The target was the nucleoid-associated protein HND54_04820 from Bacteroidota, or possibly one domain of it, with the sequence: MFGDMMGKLQEMKQKSEEVKNRLDTMSVEADAENGLIKVVCTGNRKITSITIDQSLMADGDKEQLEDLTVLAINRALDKAEKVAEAEMAGIAKGMLPGM

The starting binder was a nanobody with the sequence: DVQLQESGGGSVQAGGSLTLSCTASGLTSIFNLLGWYRQAPGKERELIATIMYNGFTLYKDSVQGRFIITRDNTGDNTKSTVTLQMNRLKPEDTAVYYCNTFDLVSNKETWGQGTRVTVSS

Here is the predicted structure of the unmutated complex.
């Protein structure tokens, strides 16, 4: 139907859209301070929730709270990146014989 | 916005080698292709080599085995450098070579300004 190169490009596009849709439905979770701050994001690195334990609010240390929240966010985003890379590997596998 | 910085190119005798480089910055997803098109005088621009974020490559048949595209990703998926090693060059490879990025999901596309490659007999 299409030339070999153009056909593979169209398949890559279709599979990439499927991967993006799957990543949008995934939940990836990370924490900081032994679970006192929890962050959830999608596989596409969109934050969906942040939960901060009440005990951290009692301290009144705004900068510590901010730093721990940044840490939890970055941990969640790093995990999401690894999940996305694993999903992306499936694109090449589906396109190559014997992969 | 994606920005492309191209380097390399020039003139060489048939049988020689040249290396093209392109650094893309401002990438916003892992679904992009990065690669080269070329346009010879009087001909349409054609895709010759492209590489996915995960390293999967496609080559036009006429350059398969002679050209090698590689990709190095950095900066939290926001920056990539691709290198096209062009070996055993032929006069037919004479063209302006354009770095190109194309996002497979958003359809966003960015073109470099072009690098002239001349292969003489």
């Amino acid at each position: 139907m299409f030339g070999d190169m153009m056909g593979k490009l169209q398949e890559m596009k279709q599979k990439s859209e499927e991967v993006k849709n799957r990543l949008d439905t995934m939940s990836v979770e990370a924490d900081a301070e032994n679970g006192l701050i929890k962050v959830v994001c999608t596989g596409n690195r969109k934050i969906t929730s942040i939960t901060i334990d009440q005990s951290l609010m009692a301290d009144g240390d705004k900068e510590q709270l901010e730093d721990l929240t940044v840490l939890a966010i970055n941990r969640a985003l790093d995990k999401a990146e690894k999940v996305a890379e694993a999903e992306m590997a499936g694109i090449a596998k589906g396109m190559l014989p014997g992969m | 916005d994606v920005q492309l910085q191209e380097s390399g190119g020039g003139s060489v005798q048939a049988g020689g080698s040249l290396t093209l480089s392109c650094t893309a910055s401002g990438l916003t997803s892992i679904f992009n292709l990065l690669g080269w098109y070329r346009q010879a005088p009087g001909k349409e621009r054609e895709l010759i080599a492209t590489i996915m974020y995960n390293g999967f490559t496609l080559y036009k048949d006429s350059v398969q085995g002679r050209f090698i595209i590689t990709r190095d990703n950095t900066g939290d998926n926001t920056k990539s450098t691709v290198t096209l090693q062009m070996n055993r060059l032929k006069p037919e490879d004479t063209a302006v070579y354009y770095c190109n990025t194309f996002d497979l999901v958003s359809n966003k596309e960015t073109w470099g300004q072009g690098t002239r490659v001349t292969v003489s007999s």

Residues are numbered sequentially along each chain, not by an antibody convention. No binding measurements entered this work; every structure and outcome was a prediction.

The site was largely helical. It offered apolar side chains, notably Met5, Met12, Met88, Ala92 and Met95, alongside the charged Lys13, Lys20, Glu81 and Glu85. The starting nanobody engaged it through Ile30 and Phe31 in CDR1, Met52, Phe56 and Leu58 in CDR2, and Leu104 and Val105 in CDR3, with hydrogen bonds from residues including Asn77 and Asn107. Each mutant carried paired substitutions in the binder and was compared with the reference, the best design up to that point.

The mutant combining phenylalanine 31 to tyrosine with leucine 104 to methionine behaved in the prediction as a severely compromised binder. In the reference, Phe31 lay against target Ser16, Val19, Lys20 and Met88, while Leu104 covered target Met12, Lys13 and Ser16. The mutant could not be placed reliably, so a poorly accommodated hydroxyl or a loss of leucine's branched shape remained only possible explanations.

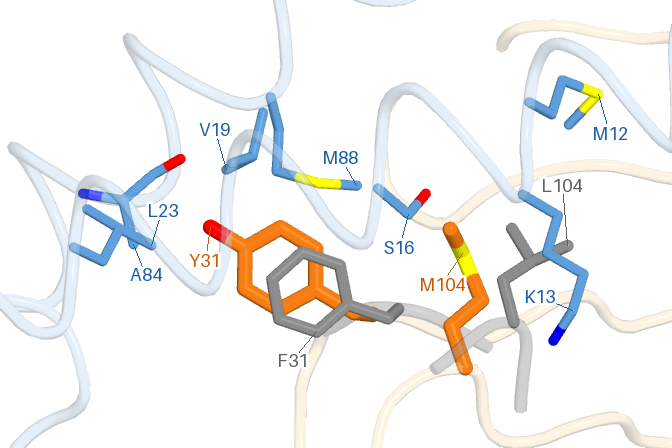
Phenylalanine 31 to tyrosine and leucine 104 to methionine, overlaid on the earlier pose near target Met12, Ser16 and Met88, with old side chains gray, new ones orange and target residues blue. Dashes in these pictures mark polar contacts in a single prediction; the text counts only contacts that most of the models share.

Threonine 50 to aspartate was evaluated with phenylalanine 56 to leucine, and this binder was predicted to bind far more weakly than the reference. No dependable pose emerged. Within CDR2, Thr50 had grazed target Leu9, and Phe56 had spanned target Met12, Ala92, Met95 and Leu96. Both a new charge and a smaller side chain may have suited this apolar surface poorly.

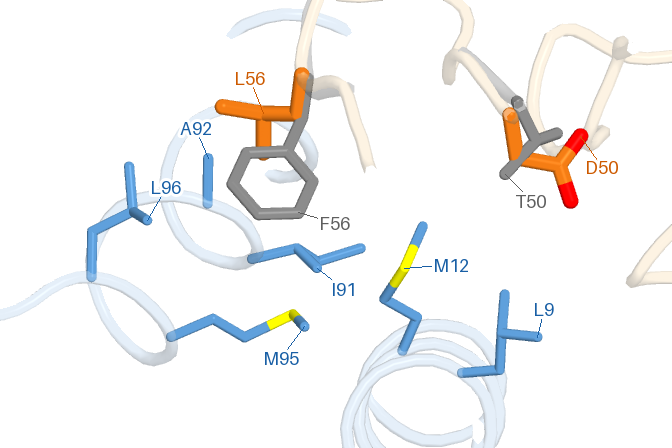
Threonine 50 to aspartate and phenylalanine 56 to leucine, overlaid on the earlier pose near target Leu9, Met12 and Met95.

If tested, leucine 33 to phenylalanine with tyrosine 53 to lysine would be expected to come out behind the reference. Leu33, in CDR1, had rested on target Met12, and Tyr53, in CDR2, had only skimmed target Glu81 and Glu85. Lysine might have complemented those acids, but the mutant's orientation was too uncertain to show any pairing.

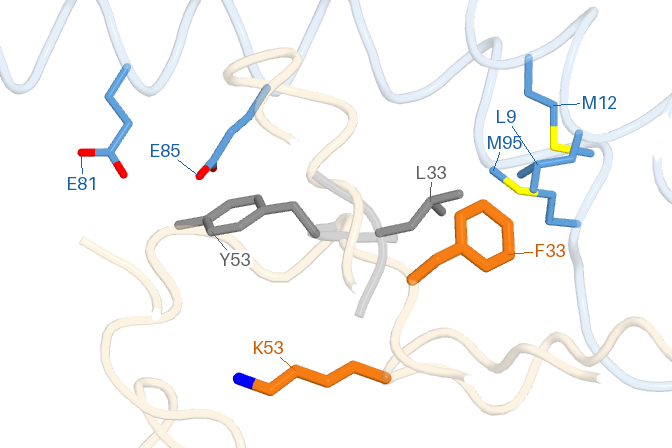
Leucine 33 to phenylalanine and tyrosine 53 to lysine, with target Met12, Glu81 and Glu85.

For leucine 33 to proline with leucine 58 to serine, the predicted affinity declined. The binder adopted a different pose, with Pro33 reaching target Leu9 as well as Met12. Whereas Leu58 had contacted target Lys8, Leu9 and Met12, Ser58 met Phe2 and Met5. Removing both leucines may have loosened the hold around target Met12.

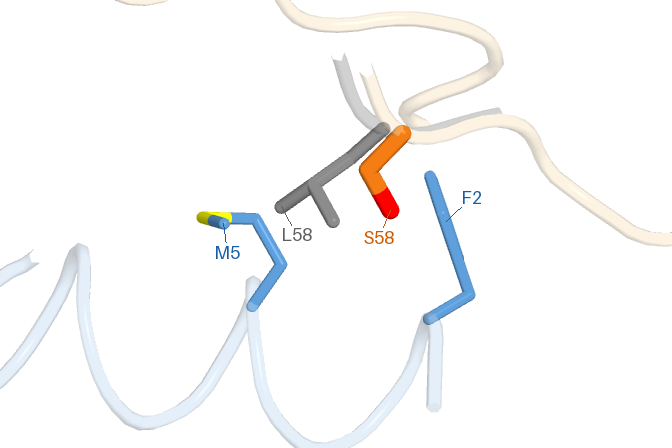
Leucine 58 to serine beside target Phe2 and Met5, with the old binder overlaid on the new pose.

As a variant of the reference, phenylalanine 31 to proline with tyrosine 59 to phenylalanine was a much weaker binder in the model. Its placement was unresolved. Tyr59, in CDR2, had made only marginal contact with target Met5, so suspicion fell more on proline, which removed a well-engaged ring and would constrain the CDR1 backbone.

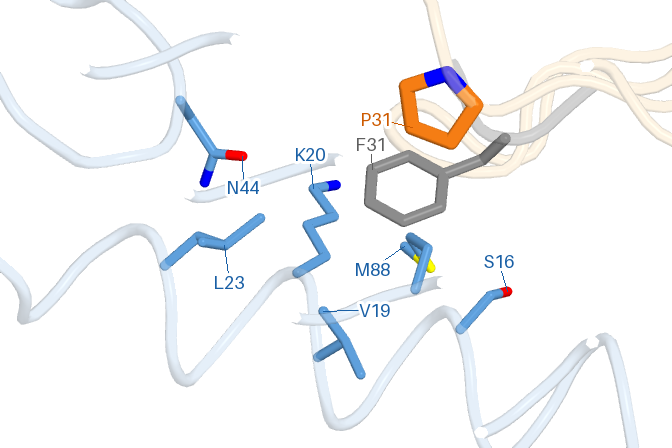
Phenylalanine 31 to proline, with target Ser16, Val19, Lys20 and Met88.

The mutant carrying isoleucine 30 to valine and threonine 57 to alanine behaved as a compromised binder in the calculation. Ile30 had sat against target Ala84 and Met88, while Thr57, in CDR2, had no persistent partner. These modest truncations left no trustworthy pose, and the earlier contacts did not explain why.

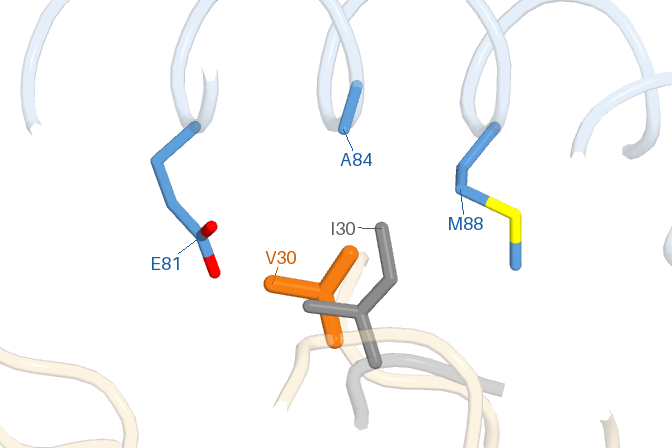
Isoleucine 30 to valine, with target Glu81, Ala84 and Met88.

Leucine 33 to valine was evaluated with asparagine 54 to valine, and this binder was predicted to bind more strongly than the reference. In CDR2, Asn54 had hydrogen-bonded to the backbone of target Met88; Val54 instead nestled against Met88 and Ala89. Val33 only brushed target Met12, and binder Leu58 lost target Leu9. Apolar contact at position 54 plausibly outweighed these losses, although neither valine was tested alone. This mutant became the reference.

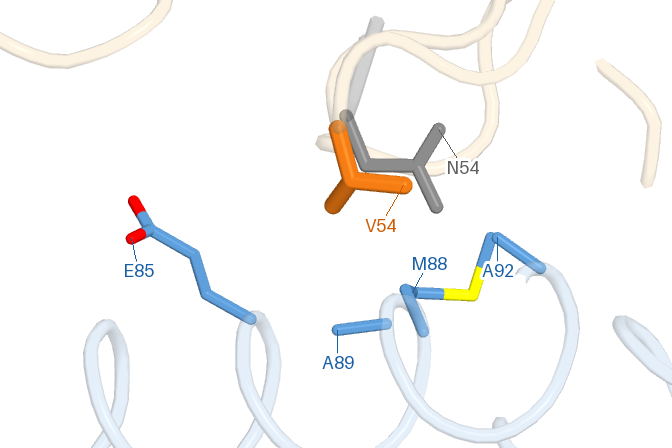
Asparagine 54 to valine, with target Glu85, Met88, Ala89 and Ala92.

In a test, isoleucine 30 to methionine with phenylalanine 56 to methionine would be expected to fall far behind the reference. Met30 kept target Ala84 but exchanged Met88 for Glu81 and Glu85, and Met56 lacked the phenylalanine's contact with target Met95. Binder Phe31 also lost target Ser16 and Val19, and binder Tyr53 lost target Glu85. The flexible chains perhaps seated the loops less well.

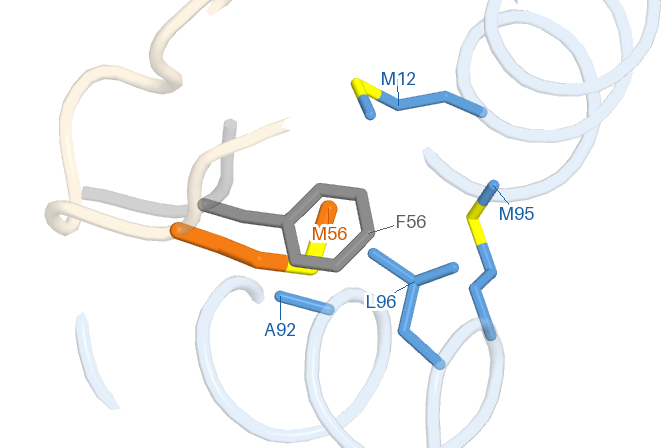
Phenylalanine 56 to methionine, with target Met12, Ala92, Met95 and Leu96.

With methionine 52 to tryptophan and tyrosine 59 to leucine, the computed affinity fell sharply. Met52 had contacted target Met12, and Trp52 extended to Leu9, Lys13 and Met88 as well; position 59 remained peripheral. Despite some gains elsewhere, binder Phe31 and Val105 lost target Ser16, and binder Leu104 lost target Met12. The bulky indole may have displaced its neighbours.

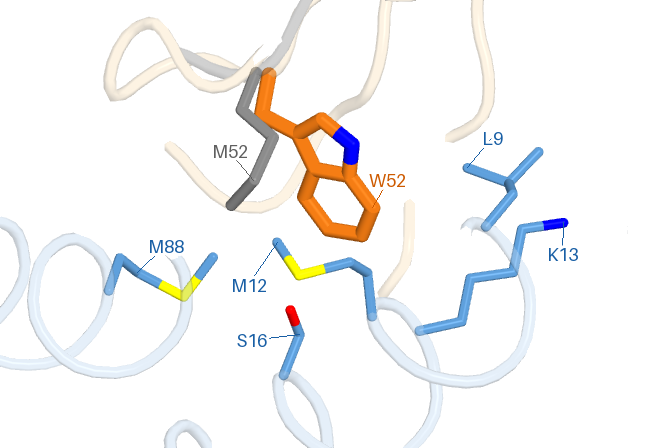
Methionine 52 to tryptophan, with target Leu9, Met12, Lys13 and Met88.

Relative to the reference, phenylalanine 31 to valine with leucine 104 to aspartate was predicted to be a far weaker binder. No convincing arrangement was found. Valine was probably too short to bridge target Val19 and Met88 as the ring had, and aspartate, despite nearby target Lys13, put a charge where leucine had covered target Met12.

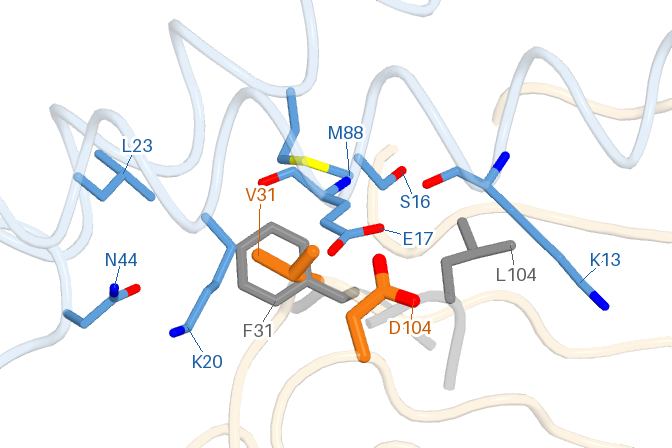
Phenylalanine 31 to valine and leucine 104 to aspartate, with target Lys13, Ser16, Lys20 and Met88.

The mutant joining tyrosine 53 to arginine with phenylalanine 102 to methionine behaved as an improved binder in the model. Tyr53 had leaned on target Glu85; Arg53 kept that contact and formed salt bridges with Glu81 and Glu85. In CDR3, Met102 reached target Lys13, where phenylalanine had lacked a stable partner. Binder Ile30 shifted from target Met88 to Glu85. Both the charge pairing and the added CDR3 contact could have helped, and both substitutions entered the reference.

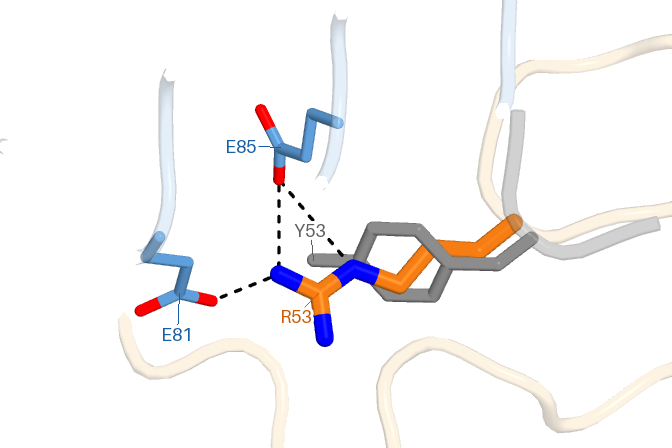
Tyrosine 53 to arginine, with target Glu81 and Glu85.

Isoleucine 30 to lysine was evaluated alongside arginine 53 to lysine, and this binder was expected to bind much more weakly. It had no well-defined pose. Positive charge near the target's glutamates was evidently insufficient: lysine may have reproduced neither the broad hydrogen bonding of Arg53 nor the apolar contact of Ile30 with target Ala84.

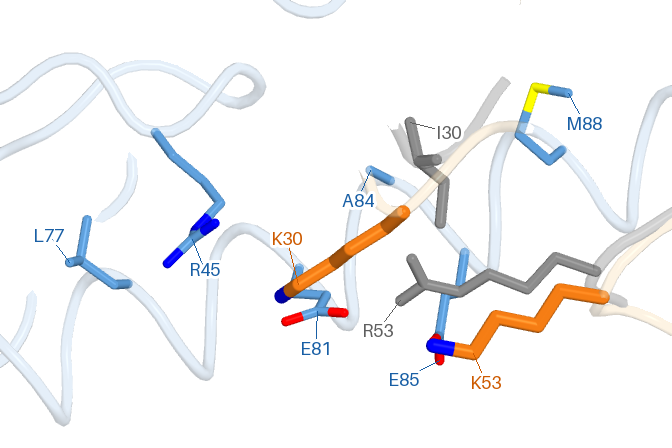
Isoleucine 30 to lysine and arginine 53 to lysine, overlaid on the earlier pose near target Glu81, Ala84 and Glu85.

If assayed, isoleucine 30 to phenylalanine with arginine 53 to tyrosine would be predicted to trail the reference. Phe30 kept target Ala84 and traded Glu85 for Glu81, while binder Leu58 gained target Met5. Tyr53 still touched target Glu85, but the salt bridges were gone, a plausible cost that could not be separated from the added bulk at position 30.

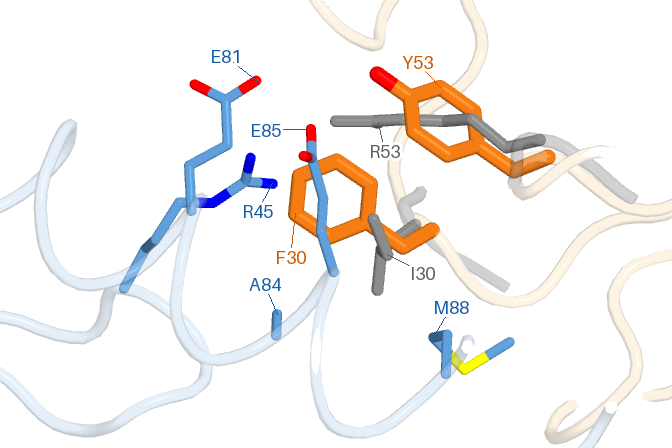
Isoleucine 30 to phenylalanine and arginine 53 to tyrosine, with target Glu81, Ala84 and Glu85.

For phenylalanine 31 to tryptophan with leucine 104 to tryptophan, the modelled affinity dropped steeply. Both indoles retained their predecessors' partners, and Trp31 added target Leu23. However, binder Leu58 lost target Met12, binder Met102 lost target Lys13, and binder Ile30 moved from target Glu85 to Met88. The larger rings may have disturbed the surrounding fit.

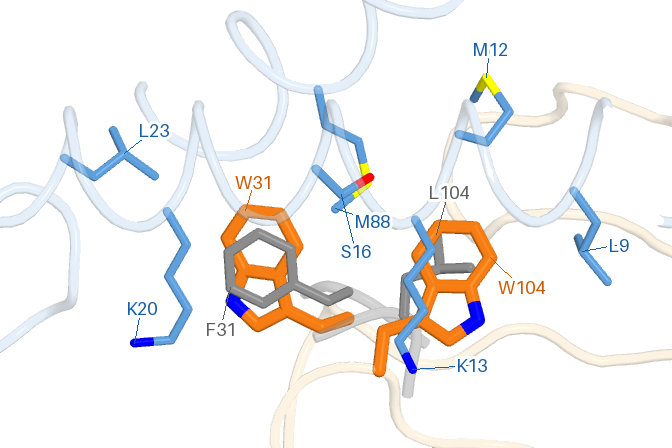
Phenylalanine 31 to tryptophan and leucine 104 to tryptophan, with target Met12, Ser16, Leu23 and Met88.

As a variant of the current reference, isoleucine 30 to valine with threonine 57 to alanine was a stronger predicted binder. Val30 held target Ala84 and Glu85 and recovered Met88, while Ala57 stayed clear of the target. The same pair had been unfavourable in the starting design, so its value apparently depended on the intervening substitutions, perhaps those at positions 53 and 54, which faced the same target helix. This mutant became the reference.

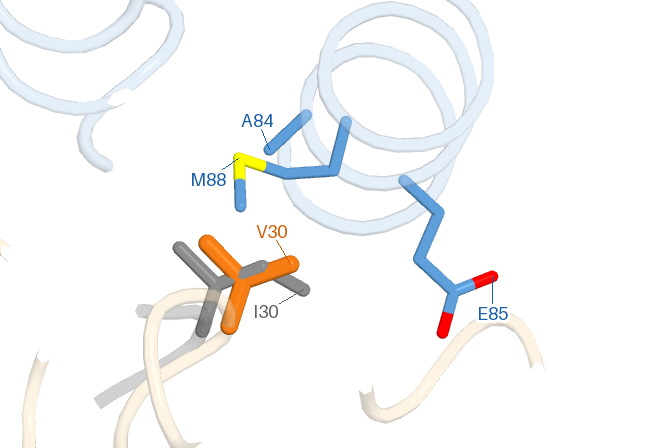
Isoleucine 30 to valine, with target Ala84, Glu85 and Met88.

The mutant bearing valine 33 to threonine and valine 54 to aspartate behaved as a heavily compromised binder in the prediction. Thr33 grazed target Met12 much as valine had. Asp54, however, gave up close contact with target Met88 and Ala89, only skimming them and Ala92. A carboxylate probably suited this apolar patch poorly, especially with target Glu85 nearby.

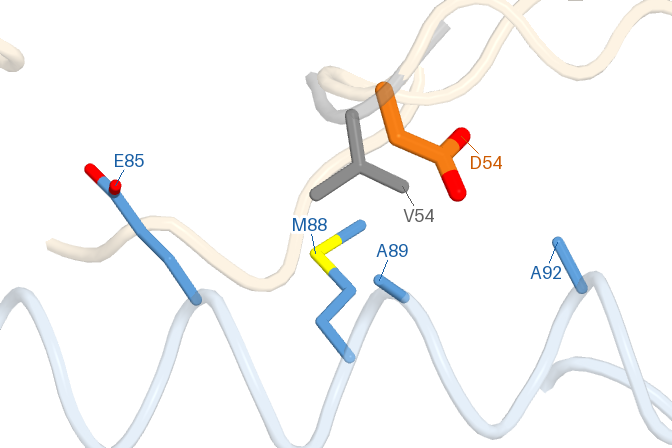
Valine 54 to aspartate, with target Glu85, Met88, Ala89 and Ala92.

Valine 54 to tyrosine was evaluated with leucine 58 to valine, and this binder was computed to bind far more weakly. Tyr54 still met target Met88 and Ala89, and Val58 still met target Met5, Lys8 and Met12. Yet binder Arg53 lost its salt bridge to target Glu81, binder Val30 lost target Glu85, and binder Met52 lost target Met88. The altered side-chain sizes may have shifted CDR2.

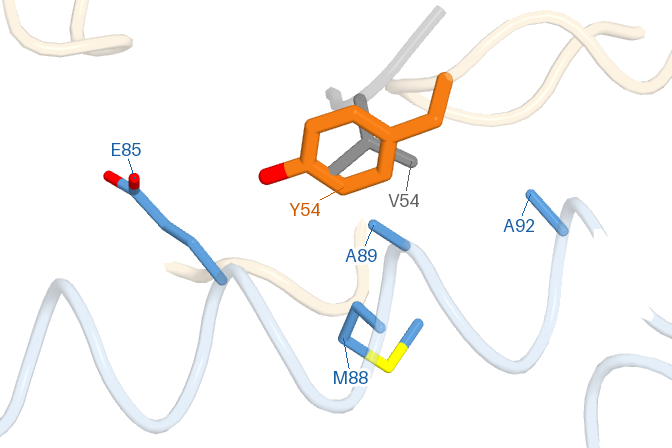
Valine 54 to tyrosine, with target Glu85, Met88, Ala89 and Ala92.

If tested, aspartate 103 to asparagine with lysine 108 to glutamate would be expected to come out about level with the reference. Neither CDR3 position engaged the target consistently before or after, which probably explained the tolerance, although binder Val54 gained contact with target Glu85. The reference was retained.

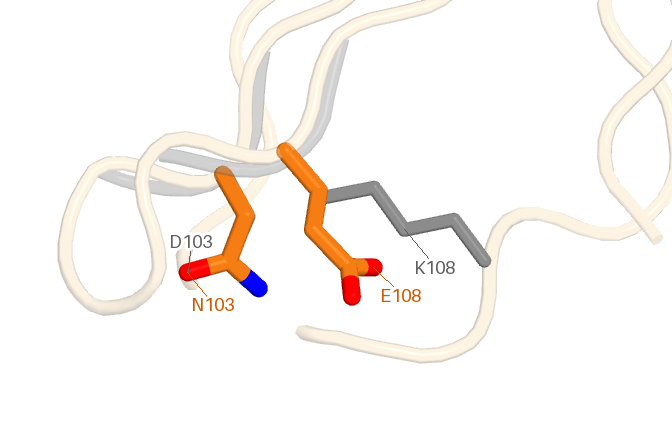
Aspartate 103 to asparagine and lysine 108 to glutamate, with no target residue near enough to be drawn.

The best design overall thus carried Val30, Val33, Arg53, Val54, Ala57 and Met102. It was predicted to bind far better than the starting nanobody, through a confidently modelled interface, and had the sequence: DVQLQESGGGSVQAGGSLTLSCTASGLTSVFNVLGWYRQAPGKERELIATIMRVGFALYKDSVQGRFIITRDNTGDNTKSTVTLQMNRLKPEDTAVYYCNTMDLVSNKETWGQGTRVTVSS

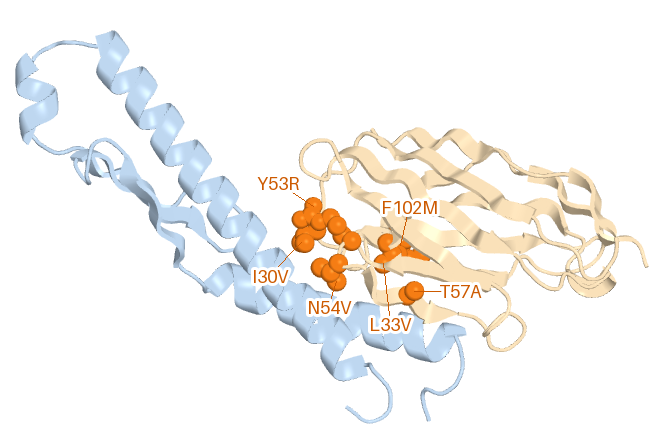
The whole final complex, with the target pale blue, the binder pale orange and side chains that differ from the start as orange spheres.

Because substitutions came in pairs, preferences at single positions remained inferences. The predictions favoured an apolar core on the binder: Phe31 against target Val19 and Met88, Phe56 against target Ala92, Met95 and Leu96, and Met52, Leu58 and Leu104 around target Met12. Compact valines at binder positions 30 and 54 suited the stretch from target Ala84 to Ala89, though Val30 was favoured only in the later background. Beside this core, the preferred design paired Arg53 with target Glu81 and Glu85, and met target Lys13 with Met102 and a hydrogen bond from Asn107. The predictions disfavoured mutants that replaced either core phenylalanine, shortened Leu58, introduced tryptophan at binder positions 31, 52 or 104, or placed aspartate at 50, 54 or 104. On this evidence, the target favoured closely fitted apolar side chains over added bulk, with arginine facing its glutamates.